The target is a DUF1857-domain-containing protein from the yeast Rhodotorula, and the sequence given may be a single domain of it. The site combines a helical face with neighbouring strands, loops and the C-terminal tail.

Target sequence: MPAFAATRPVNPPGSSPSLTADQLWAGLGIKARNPQQFVPAITACRVVEETEDKVTRIVRFNDGPEIKEEVHFFPPTIAYFEMSPPSPAPPIRITNLVSYGPPPSHDLLLTFSFAPKLPHLADDEARKLSPEELNDKVGEGVEKAIEVIRDMAREGKL

Starting nanobody (VHH): QVQLVESGGGLVQAGGSLRLSCAASGYTFSGYAMGWFRQAPGKEREGVAAMSSVIRVTLYADSVKGRFTISRDKGKNTVYLQMDSLKPEDTATYYCAAGRIVLLSGEYDHWGQGTQVTVSS

Co-folded model of the target and the binder:
């Protein structure tokens, strides 16, 4: 079962408003504390511990069990999640990564990565997907997060 | 208990400058977001500028970008709003706010009492 990552441009042609790196990063901070808008399958979230650079949260996916997640911030570009599903499932490690494309534009990019596997996708189902299909599936999640943050900026929240 | 006290408001002609200050007491700024908001009579309160040095972010409303600058003095536990090229439309009561999430919306835990800024023609 492969780890996987997908990248999407933050400000593709035609997007409005354009997001700054600061707006994107602030939006990822909101996602860490209040993910329901970003991930529709998350139906409940409560923060149970918070320090300067860490948020510990309990989330529920649909009708499933509560799952503990620790979110570690490495400003201004990296949010690292450690998702602890119920035994015997292994922990899943997730990165939300802000990066830039090559010159001259240095386009702002967002990447989500998952290891050792994608959450909520059975191993046999994942083995049937091509790399392009995995990229489409994970990339939809990246695009959804970007558009939620763009909506916040459009509404004057960011 | 966190207390926020704004100062530096006043009357200024269009094109002028003012610097607002927000002195915080009862905690340190570490880990917190700070924001400046304004409200003109009969209008909704709106976010102007916000920052968190911990996550290294600043946000500005489009209406003030390039004219206003948010900054802080860690040694004095104070946040500033430098306002340049002021317009009559900037006339409002300005409020300082503190919370955990850096935002231009009004979801902050602690608020100051406000300081009046009046920009005349």
């Amino acid at each position: 079962m492969p780890a996987f990552a997908a990248t999407r441009p933050v400000n593709p042609p035609g997007s409005s408003p354009s997001l700054t790196a600061d707006q994107l990063w602030a939006g990822l901070g909101i996602k860490a504390r209040n993910p329901q808008q970003f991930v529709p399958a998350i139906t409940a979230c409560r923060v149970v511990e918070e320090t300067e650079d860490k948020v510990t949260r309990i989330v529920r996916f649909n009708d499933g069990p509560e799952i503990k997640e620790e979110v570690h911030f490495f400003p201004p570009t990296i949010a690292y999640f450690e998702m602890s599903p119920p035994s015997p499932a292994p922990p899943i490690r997730i990165t939300n990564l802000v990066s830039y494309g090559p010159p001259p534009s240095h386009d702002l990019l967002l990447t989500f990565s998952f290891a050792p596997k994608l959450p909520h996708l059975a191993d046999d189902e994942a083995r049937k997907l091509s790399p392009e299909e995995l990229n489409d599936k994970v990339g939809e999640g990246v695009e959804k997060a970007i558009e939620v943050i763009r909506d916040m900026a459009r509404e004057g929240k960011l | 208990q966190v207390q926020l006290v704004e100062s530096g408001g006043g009357l200024v002609q269009a094109g002028g400058s003012l610097r607002l200050s927000c002195a915080a007491s009862g905690y340190t700024f570490s880990g917190y977001a700070m924001g400046w908001f304004r409200q003109a009579p009969g209008k909704e309160r709106e976010g102007v500028a916000a920052m968190s040095s911990v996550i290294r972010v600043t946000l500005y409303a489009d209406s003030v970008k390039g004219r206003f600058t948010i900054s802080r003095d860690k040694g004095k536990n104070t946040v500033y709003l430098q306002m340049d090229s002021l317009k009559p439309e900037d006339t409002a009561t300005y409020y300082c706010a503190a919370g955990r999430i850096v935002l231009l919306s009004g979801e902050y835990d602690h608020w100051g009492q406000g300081t009046q800024v009046t920009v005349s023609s």

Residues are numbered sequentially along each chain, not by an antibody scheme. At the start, the binder's CDR2 loop lies against target Asp22, Gln23, Trp25 and Ala26, while CDR3 meets target Ile30 and the tail residues Lys157 and Leu158. Every structure and outcome here comes from computation, and no affinity has been measured.

## Candidate 1: positions 100 and 105

In CDR3, binder Arg100 grazes target Glu50, and binder Ser105 rests against target Lys157. What follows from changing arginine 100 to aspartate and serine 105 to glycine?

Predicted binding is reduced, and the starting design stays. The candidate has no reliable pose. Aspartate might repel Glu50, or glycine might loosen the loop, but their effects cannot be separated.

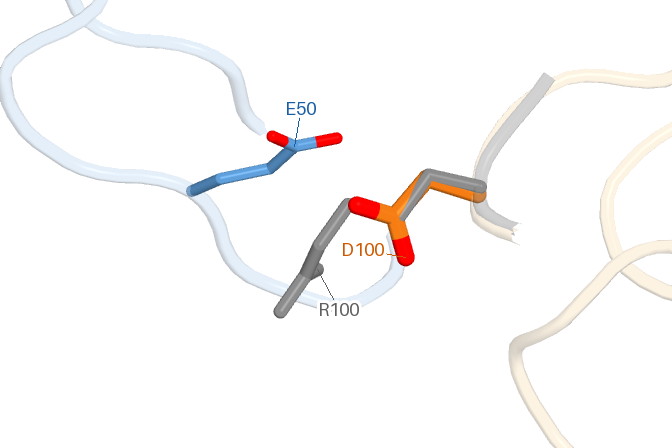
Arginine 100 (gray) to aspartate (orange), overlaid on the earlier pose, with target Glu50 (blue). Each close-up shows one of several predicted models, with close polar atoms joined by dashes; the text counts only contacts that most of the models share.

## Candidate 2: position 58

Binder Thr58, in CDR2, only brushes target Asp22. What does threonine 58 to methionine do?

The substitution is predicted to be beneficial, and this candidate becomes the running best. Methionine touches Asp22 just as lightly, so the contacts do not explain the gain.

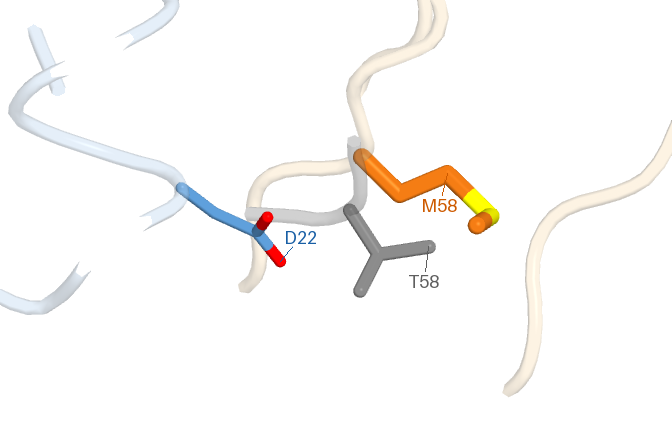
Threonine 58 to methionine, with target Asp22.

## Candidate 3: position 100

In the running best, binder Arg100 forms a salt bridge with target Glu50. How does arginine 100 to lysine fare?

Predicted binding is essentially unchanged, and arginine stays. Lysine lies against target Arg33, close to a like charge, and binder Val54 loses contact with target Glu52. The salt bridge goes without evident cost, suggesting that it contributes little.

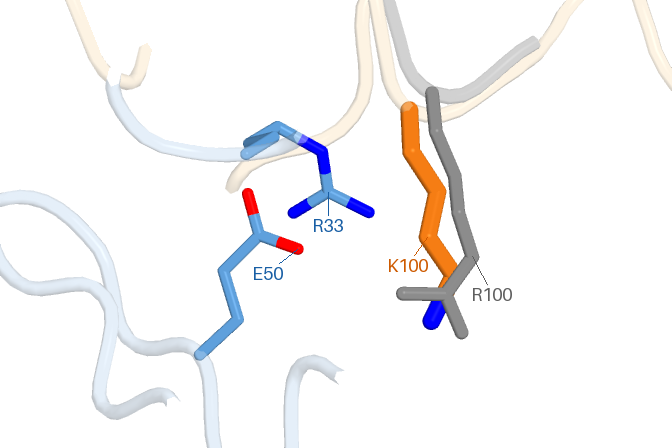
Arginine 100 to lysine, with target Arg33 and Glu50.

## Candidate 4: positions 55 and 104

Binder Ile55, in CDR2, makes a backbone hydrogen bond to target Trp25 and nestles among Trp25, Ala26, Gly29 and Phe73. Binder Leu104, in CDR3, hydrogen-bonds backbone to backbone with target Lys157 and leans on Leu158. What comes of isoleucine 55 to alanine with leucine 104 to phenylalanine?

The candidate is predicted to bind far more weakly and is set aside. No dependable pose emerges. Alanine may leave a hydrophobic hollow unfilled, and phenylalanine may crowd the target's tail; either or both could be responsible.

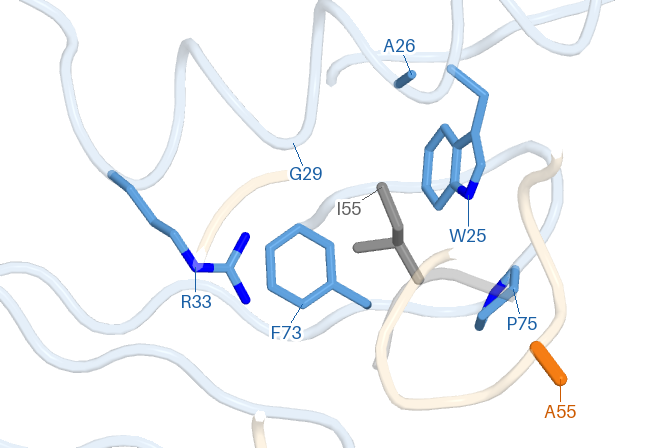
Isoleucine 55 to alanine, overlaid on the earlier pose, with target Trp25, Ala26, Gly29 and Phe73.

## Candidate 5: position 54

Binder Val54, in CDR2, sits against target Glu52 and Phe73. What is the effect of valine 54 to asparagine?

Predicted binding is greatly reduced, so valine stays. The candidate cannot be placed with confidence. A polar amide is costly to strip of water and is probably a poor replacement for valine's methyl groups beside an aromatic ring.

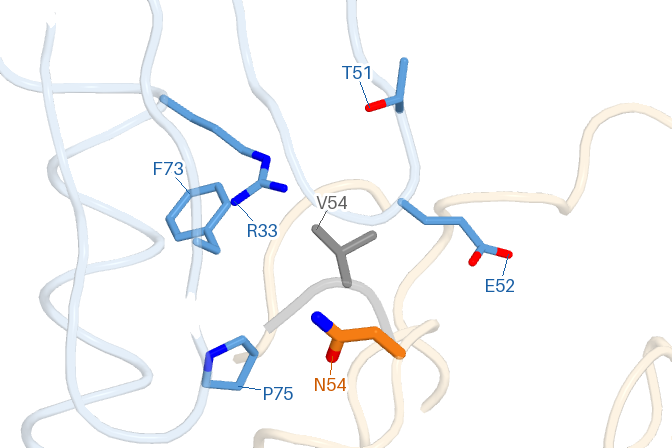
Valine 54 to asparagine, overlaid on the earlier pose, with target Glu52 and Phe73.

## Candidate 6: positions 31 and 105

Binder Gly31, in CDR1, skims target Glu50, while binder Ser105 contacts target Lys157. What happens with glycine 31 to aspartate and serine 105 to lysine?

The pair is predicted to be deleterious and is not kept. The pose is uncertain. Each substitution would put a charge near a like charge on the target, so repulsion is plausible at either position.

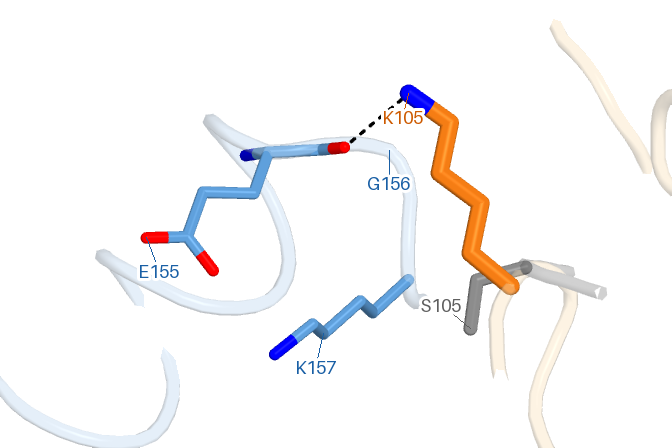
Serine 105 to lysine, with target Glu155, Gly156 and Lys157.

## Candidate 7: position 55

Binder Ile55 lies between target Phe73 and the helix residues Trp25, Ala26 and Gly29. How does isoleucine 55 to leucine affect the design?

Predicted binding is greatly improved, making this the running best. Leucine retains the backbone hydrogen bond to Trp25 and the packing against Trp25, Gly29 and Phe73, but not Ala26. The two side chains are isomers, so the likely cause is shape: branching one carbon farther from the backbone may let the same bulk fit with less strain.

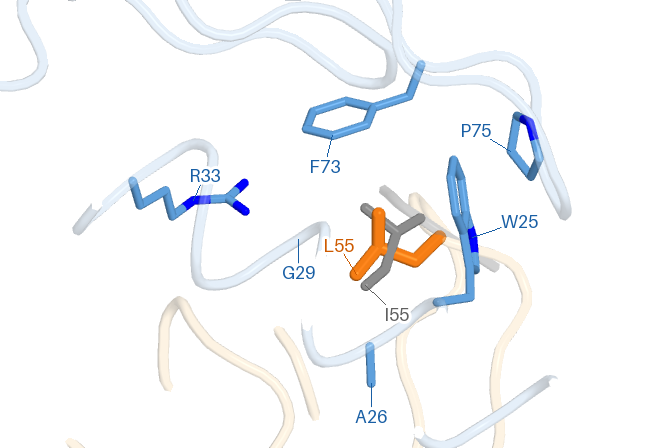
Isoleucine 55 to leucine, with target Trp25, Ala26, Gly29 and Phe73.

## Candidate 8: position 104

Binder Leu104 pairs its backbone with that of target Lys157 and contacts target Leu158. What results from leucine 104 to lysine?

This candidate is predicted to bind much more weakly, and leucine remains. There is no trustworthy pose to inspect. Lysine presumably gives up hydrophobic packing while bringing a positive charge close to Lys157.

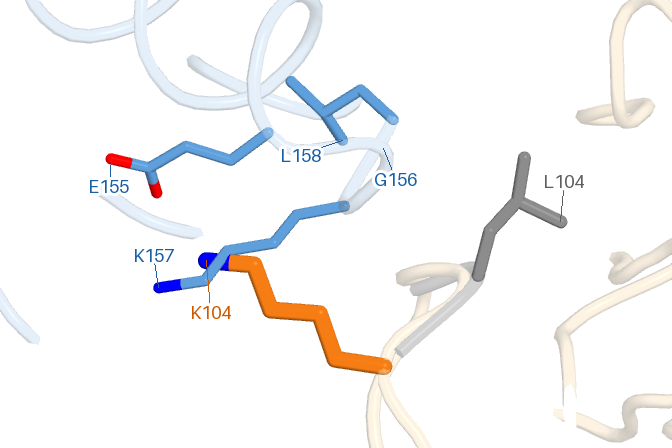
Leucine 104 to lysine, overlaid on the earlier pose, with target Lys157 and Leu158.

## Candidate 9: position 54

In the running best, binder Val54 rests on target Glu52. What about valine 54 to histidine?

The substitution is predicted to be strongly deleterious and is dropped. The pose is unresolved. Histidine and asparagine are both larger and more polar than valine, which suggests that this spot suits a compact nonpolar group.

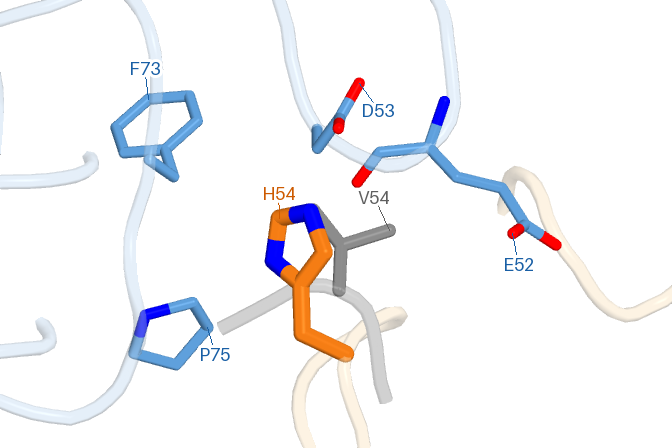
Valine 54 to histidine, overlaid on the earlier pose, with target Glu52, Asp53, Phe73 and Pro75.

## Candidate 10: position 57

Binder Val57, in CDR2, presses against Asp22, Trp25 and Ala26 on the target helix. What does valine 57 to tyrosine bring?

Predicted binding is sharply reduced, and the running best stands. No convincing pose is found. The large ring probably cannot fit where valine lies so close to the helix.

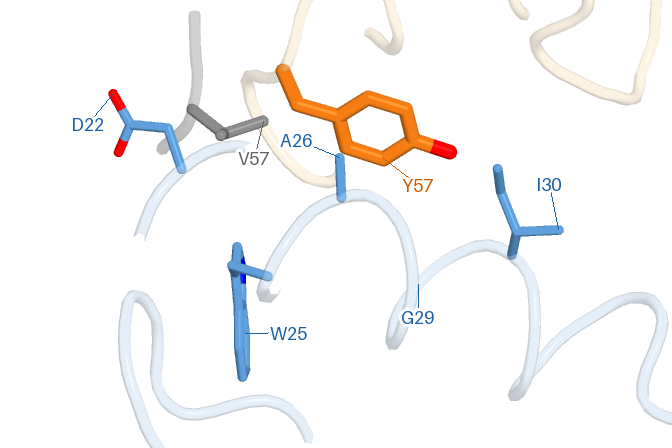
Valine 57 to tyrosine, with target Asp22, Trp25 and Ala26.

## Candidate 11: positions 57 and 58

Binder Val57 covers that same helical patch, while binder Met58 grazes target Asp22. How do valine 57 to asparagine and methionine 58 to phenylalanine fare together?

The candidate is predicted to bind far more weakly, and neither substitution is kept. Binder Asn57 hydrogen-bonds to the backbone of target Asp22 and Ala26 and still packs against Trp25 and Ala26. Binder Phe58 hardly touches Asp22, and binder Leu55 loses contact with target Gly29. The new hydrogen bonds may not repay the cost of burying an amide, although phenylalanine could also contribute.

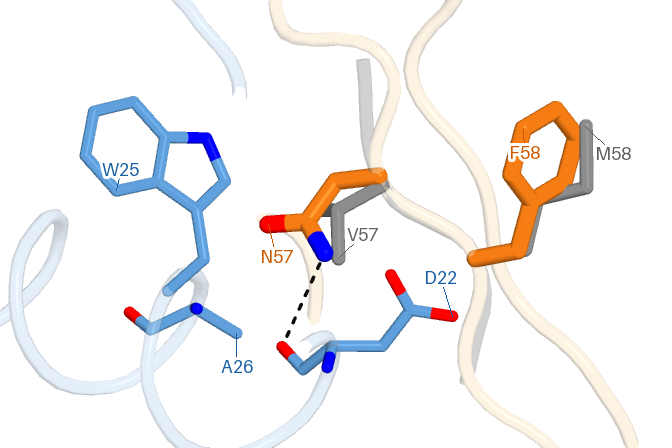
Valine 57 to asparagine and methionine 58 to phenylalanine, with target Asp22, Trp25 and Ala26.

## Candidate 12: positions 52 and 101

Binder Ser52, in CDR2, has no consistent target contact, and binder Ile101, in CDR3, lies on target Ile30 and Arg33. What follows from serine 52 to aspartate with isoleucine 101 to leucine?

The candidate is predicted to bind more tightly and becomes the running best. Binder Asp52 forms a salt bridge with Arg33, binder Leu101 keeps both of isoleucine's partners, and binder Leu103 gains contact with Ile30. Charge pairing and better packing are both plausible causes, and neither substitution can be credited alone.

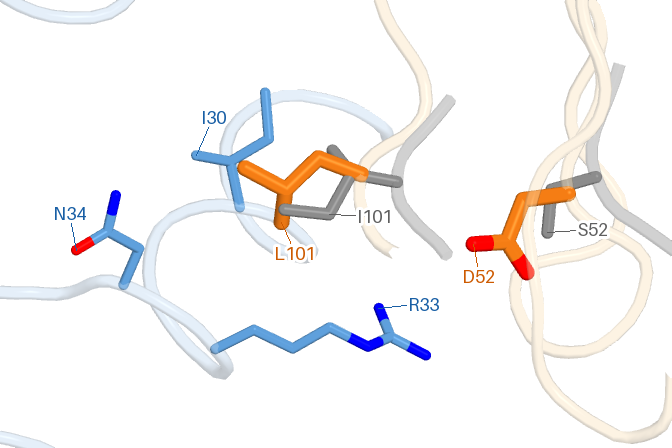
Serine 52 to aspartate and isoleucine 101 to leucine, with target Ile30, Arg33 and Asn34.

## Candidate 13: position 100

Binder Arg100 now only brushes target Arg33 and Glu50. What is the effect of arginine 100 to tyrosine?

Predicted binding is reduced, so arginine is retained. Tyrosine settles against target Arg33 and Val47, while binder Leu103 loses contact with target Ile30. Since lysine is tolerated in candidate 3, a flexible, positively charged side chain may suit this position better than a rigid ring.

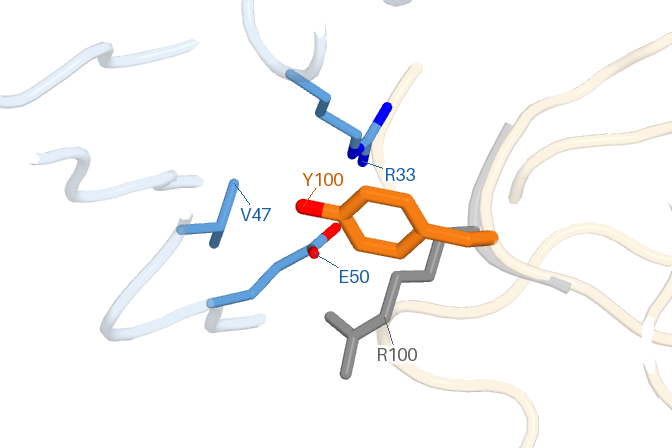
Arginine 100 to tyrosine, with target Arg33, Val47 and Glu50.

## Candidate 14: positions 29 and 102

Binder Phe29, in CDR1, makes no lasting target contact, and binder Val102, in CDR3, sits on target Ala26. What comes of phenylalanine 29 to serine with valine 102 to methionine?

The pair is predicted to be roughly neutral and is not adopted. Methionine lightly touches target Ala26, Ile30 and Leu158, while binder Leu103 and Leu104 lose their packing against Ile30 and Leu158, respectively. The light contacts may offset those losses.

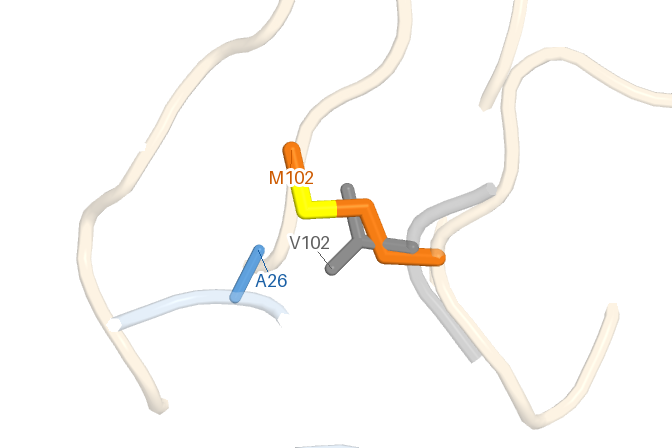
Valine 102 to methionine, with target Ala26.

## Candidate 15: positions 57 and 101

Binder Val57 contacts target Asp22, Trp25 and Ala26, and binder Leu101 contacts target Ile30 and Arg33. What happens with valine 57 to threonine and leucine 101 to arginine?

Predicted binding is greatly reduced, and both are discarded. Threonine hydrogen-bonds to Trp25 and packs against it and Ala26, but no longer Asp22. Arginine keeps only Ile30, and binder Val102 and Leu103 lose their contacts with the helix. A buried hydroxyl, repulsion from Arg33, or both could account for the result.

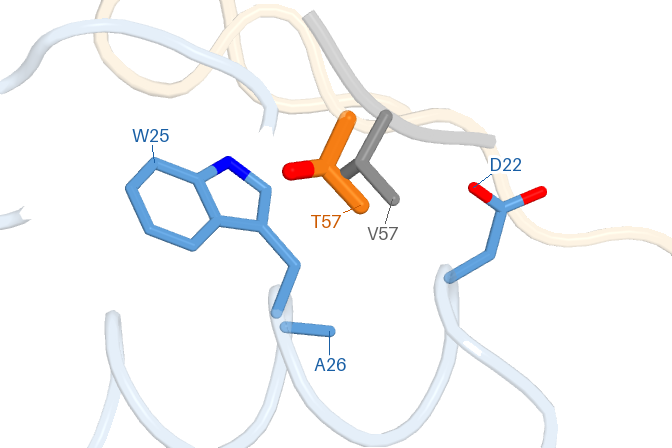
Valine 57 to threonine, with target Asp22, Trp25 and Ala26.

## Candidate 16: position 102

Binder Val102 rests on target Ala26. What does valine 102 to methionine do alone?

Predicted binding is about unchanged, and valine stays. Methionine again skims target Ala26, Ile30 and Leu158. Binder Leu103 loses Ile30, but binder Leu55 gains Ala26 and binder Arg56 forms a salt bridge with target Glu52. These shifts seem to balance, and comparison with candidate 14 suggests that serine at binder position 29 also matters little.

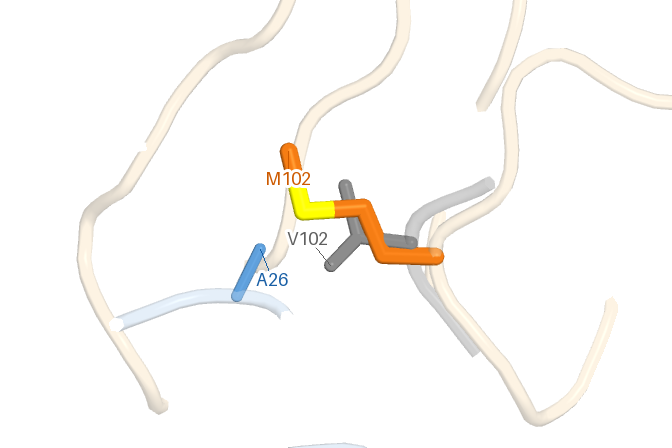
Valine 102 to methionine, with target Ala26.

## The resulting design

Candidate 12 is the best overall and is predicted to bind far more tightly than the start. It carries serine 52 to aspartate, isoleucine 55 to leucine, threonine 58 to methionine and isoleucine 101 to leucine, and its interface is modelled with confidence.

Final sequence: QVQLVESGGGLVQAGGSLRLSCAASGYTFSGYAMGWFRQAPGKEREGVAAMDSVLRVMLYADSVKGRFTISRDKGKNTVYLQMDSLKPEDTATYYCAAGRLVLLSGEYDHWGQGTQVTVSS

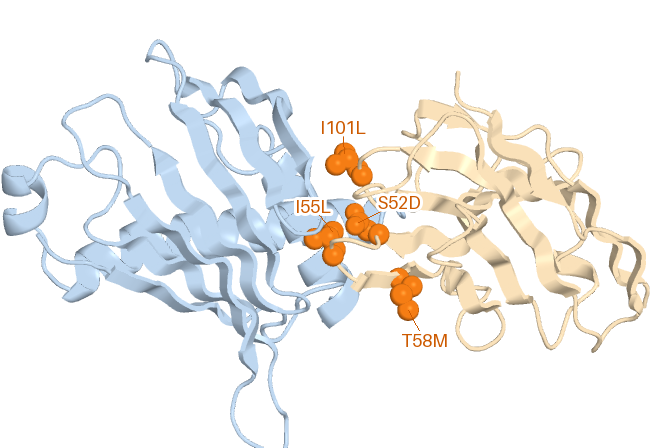
The final complex, with the target pale blue, the binder pale orange and side chains that differ from the start as orange spheres.

## What this target wants

The predictions favor closely fitted aliphatic side chains in CDR2: valine at 54 beside target Glu52 and Phe73, leucine at 55 against Trp25, Gly29 and Phe73, and valine at 57 on the helix. Methionine is favored over threonine at 58, for no evident reason. In CDR3, they favor leucine at 104, which holds the target's tail through both backbone and side chain.

Binder Asp52 and Leu101 are favored as a pair around target Arg33 and Ile30. Binder Leu59 and the salt bridge from binder Glu107 to target Lys157 also belong to the modelled interface, though neither is tested. The binder tolerates lysine at 100 and methionine at 102.

The predictions argue against polar or bulky residues at binder positions 54 and 57, lysine at 104 and tyrosine at 100. Less certainly, because they come in paired substitutions, a small side chain at 55 and new charges facing like charges on target Glu50 or Lys157 are also disfavored; the same caution applies to the small polar residues tried at 57.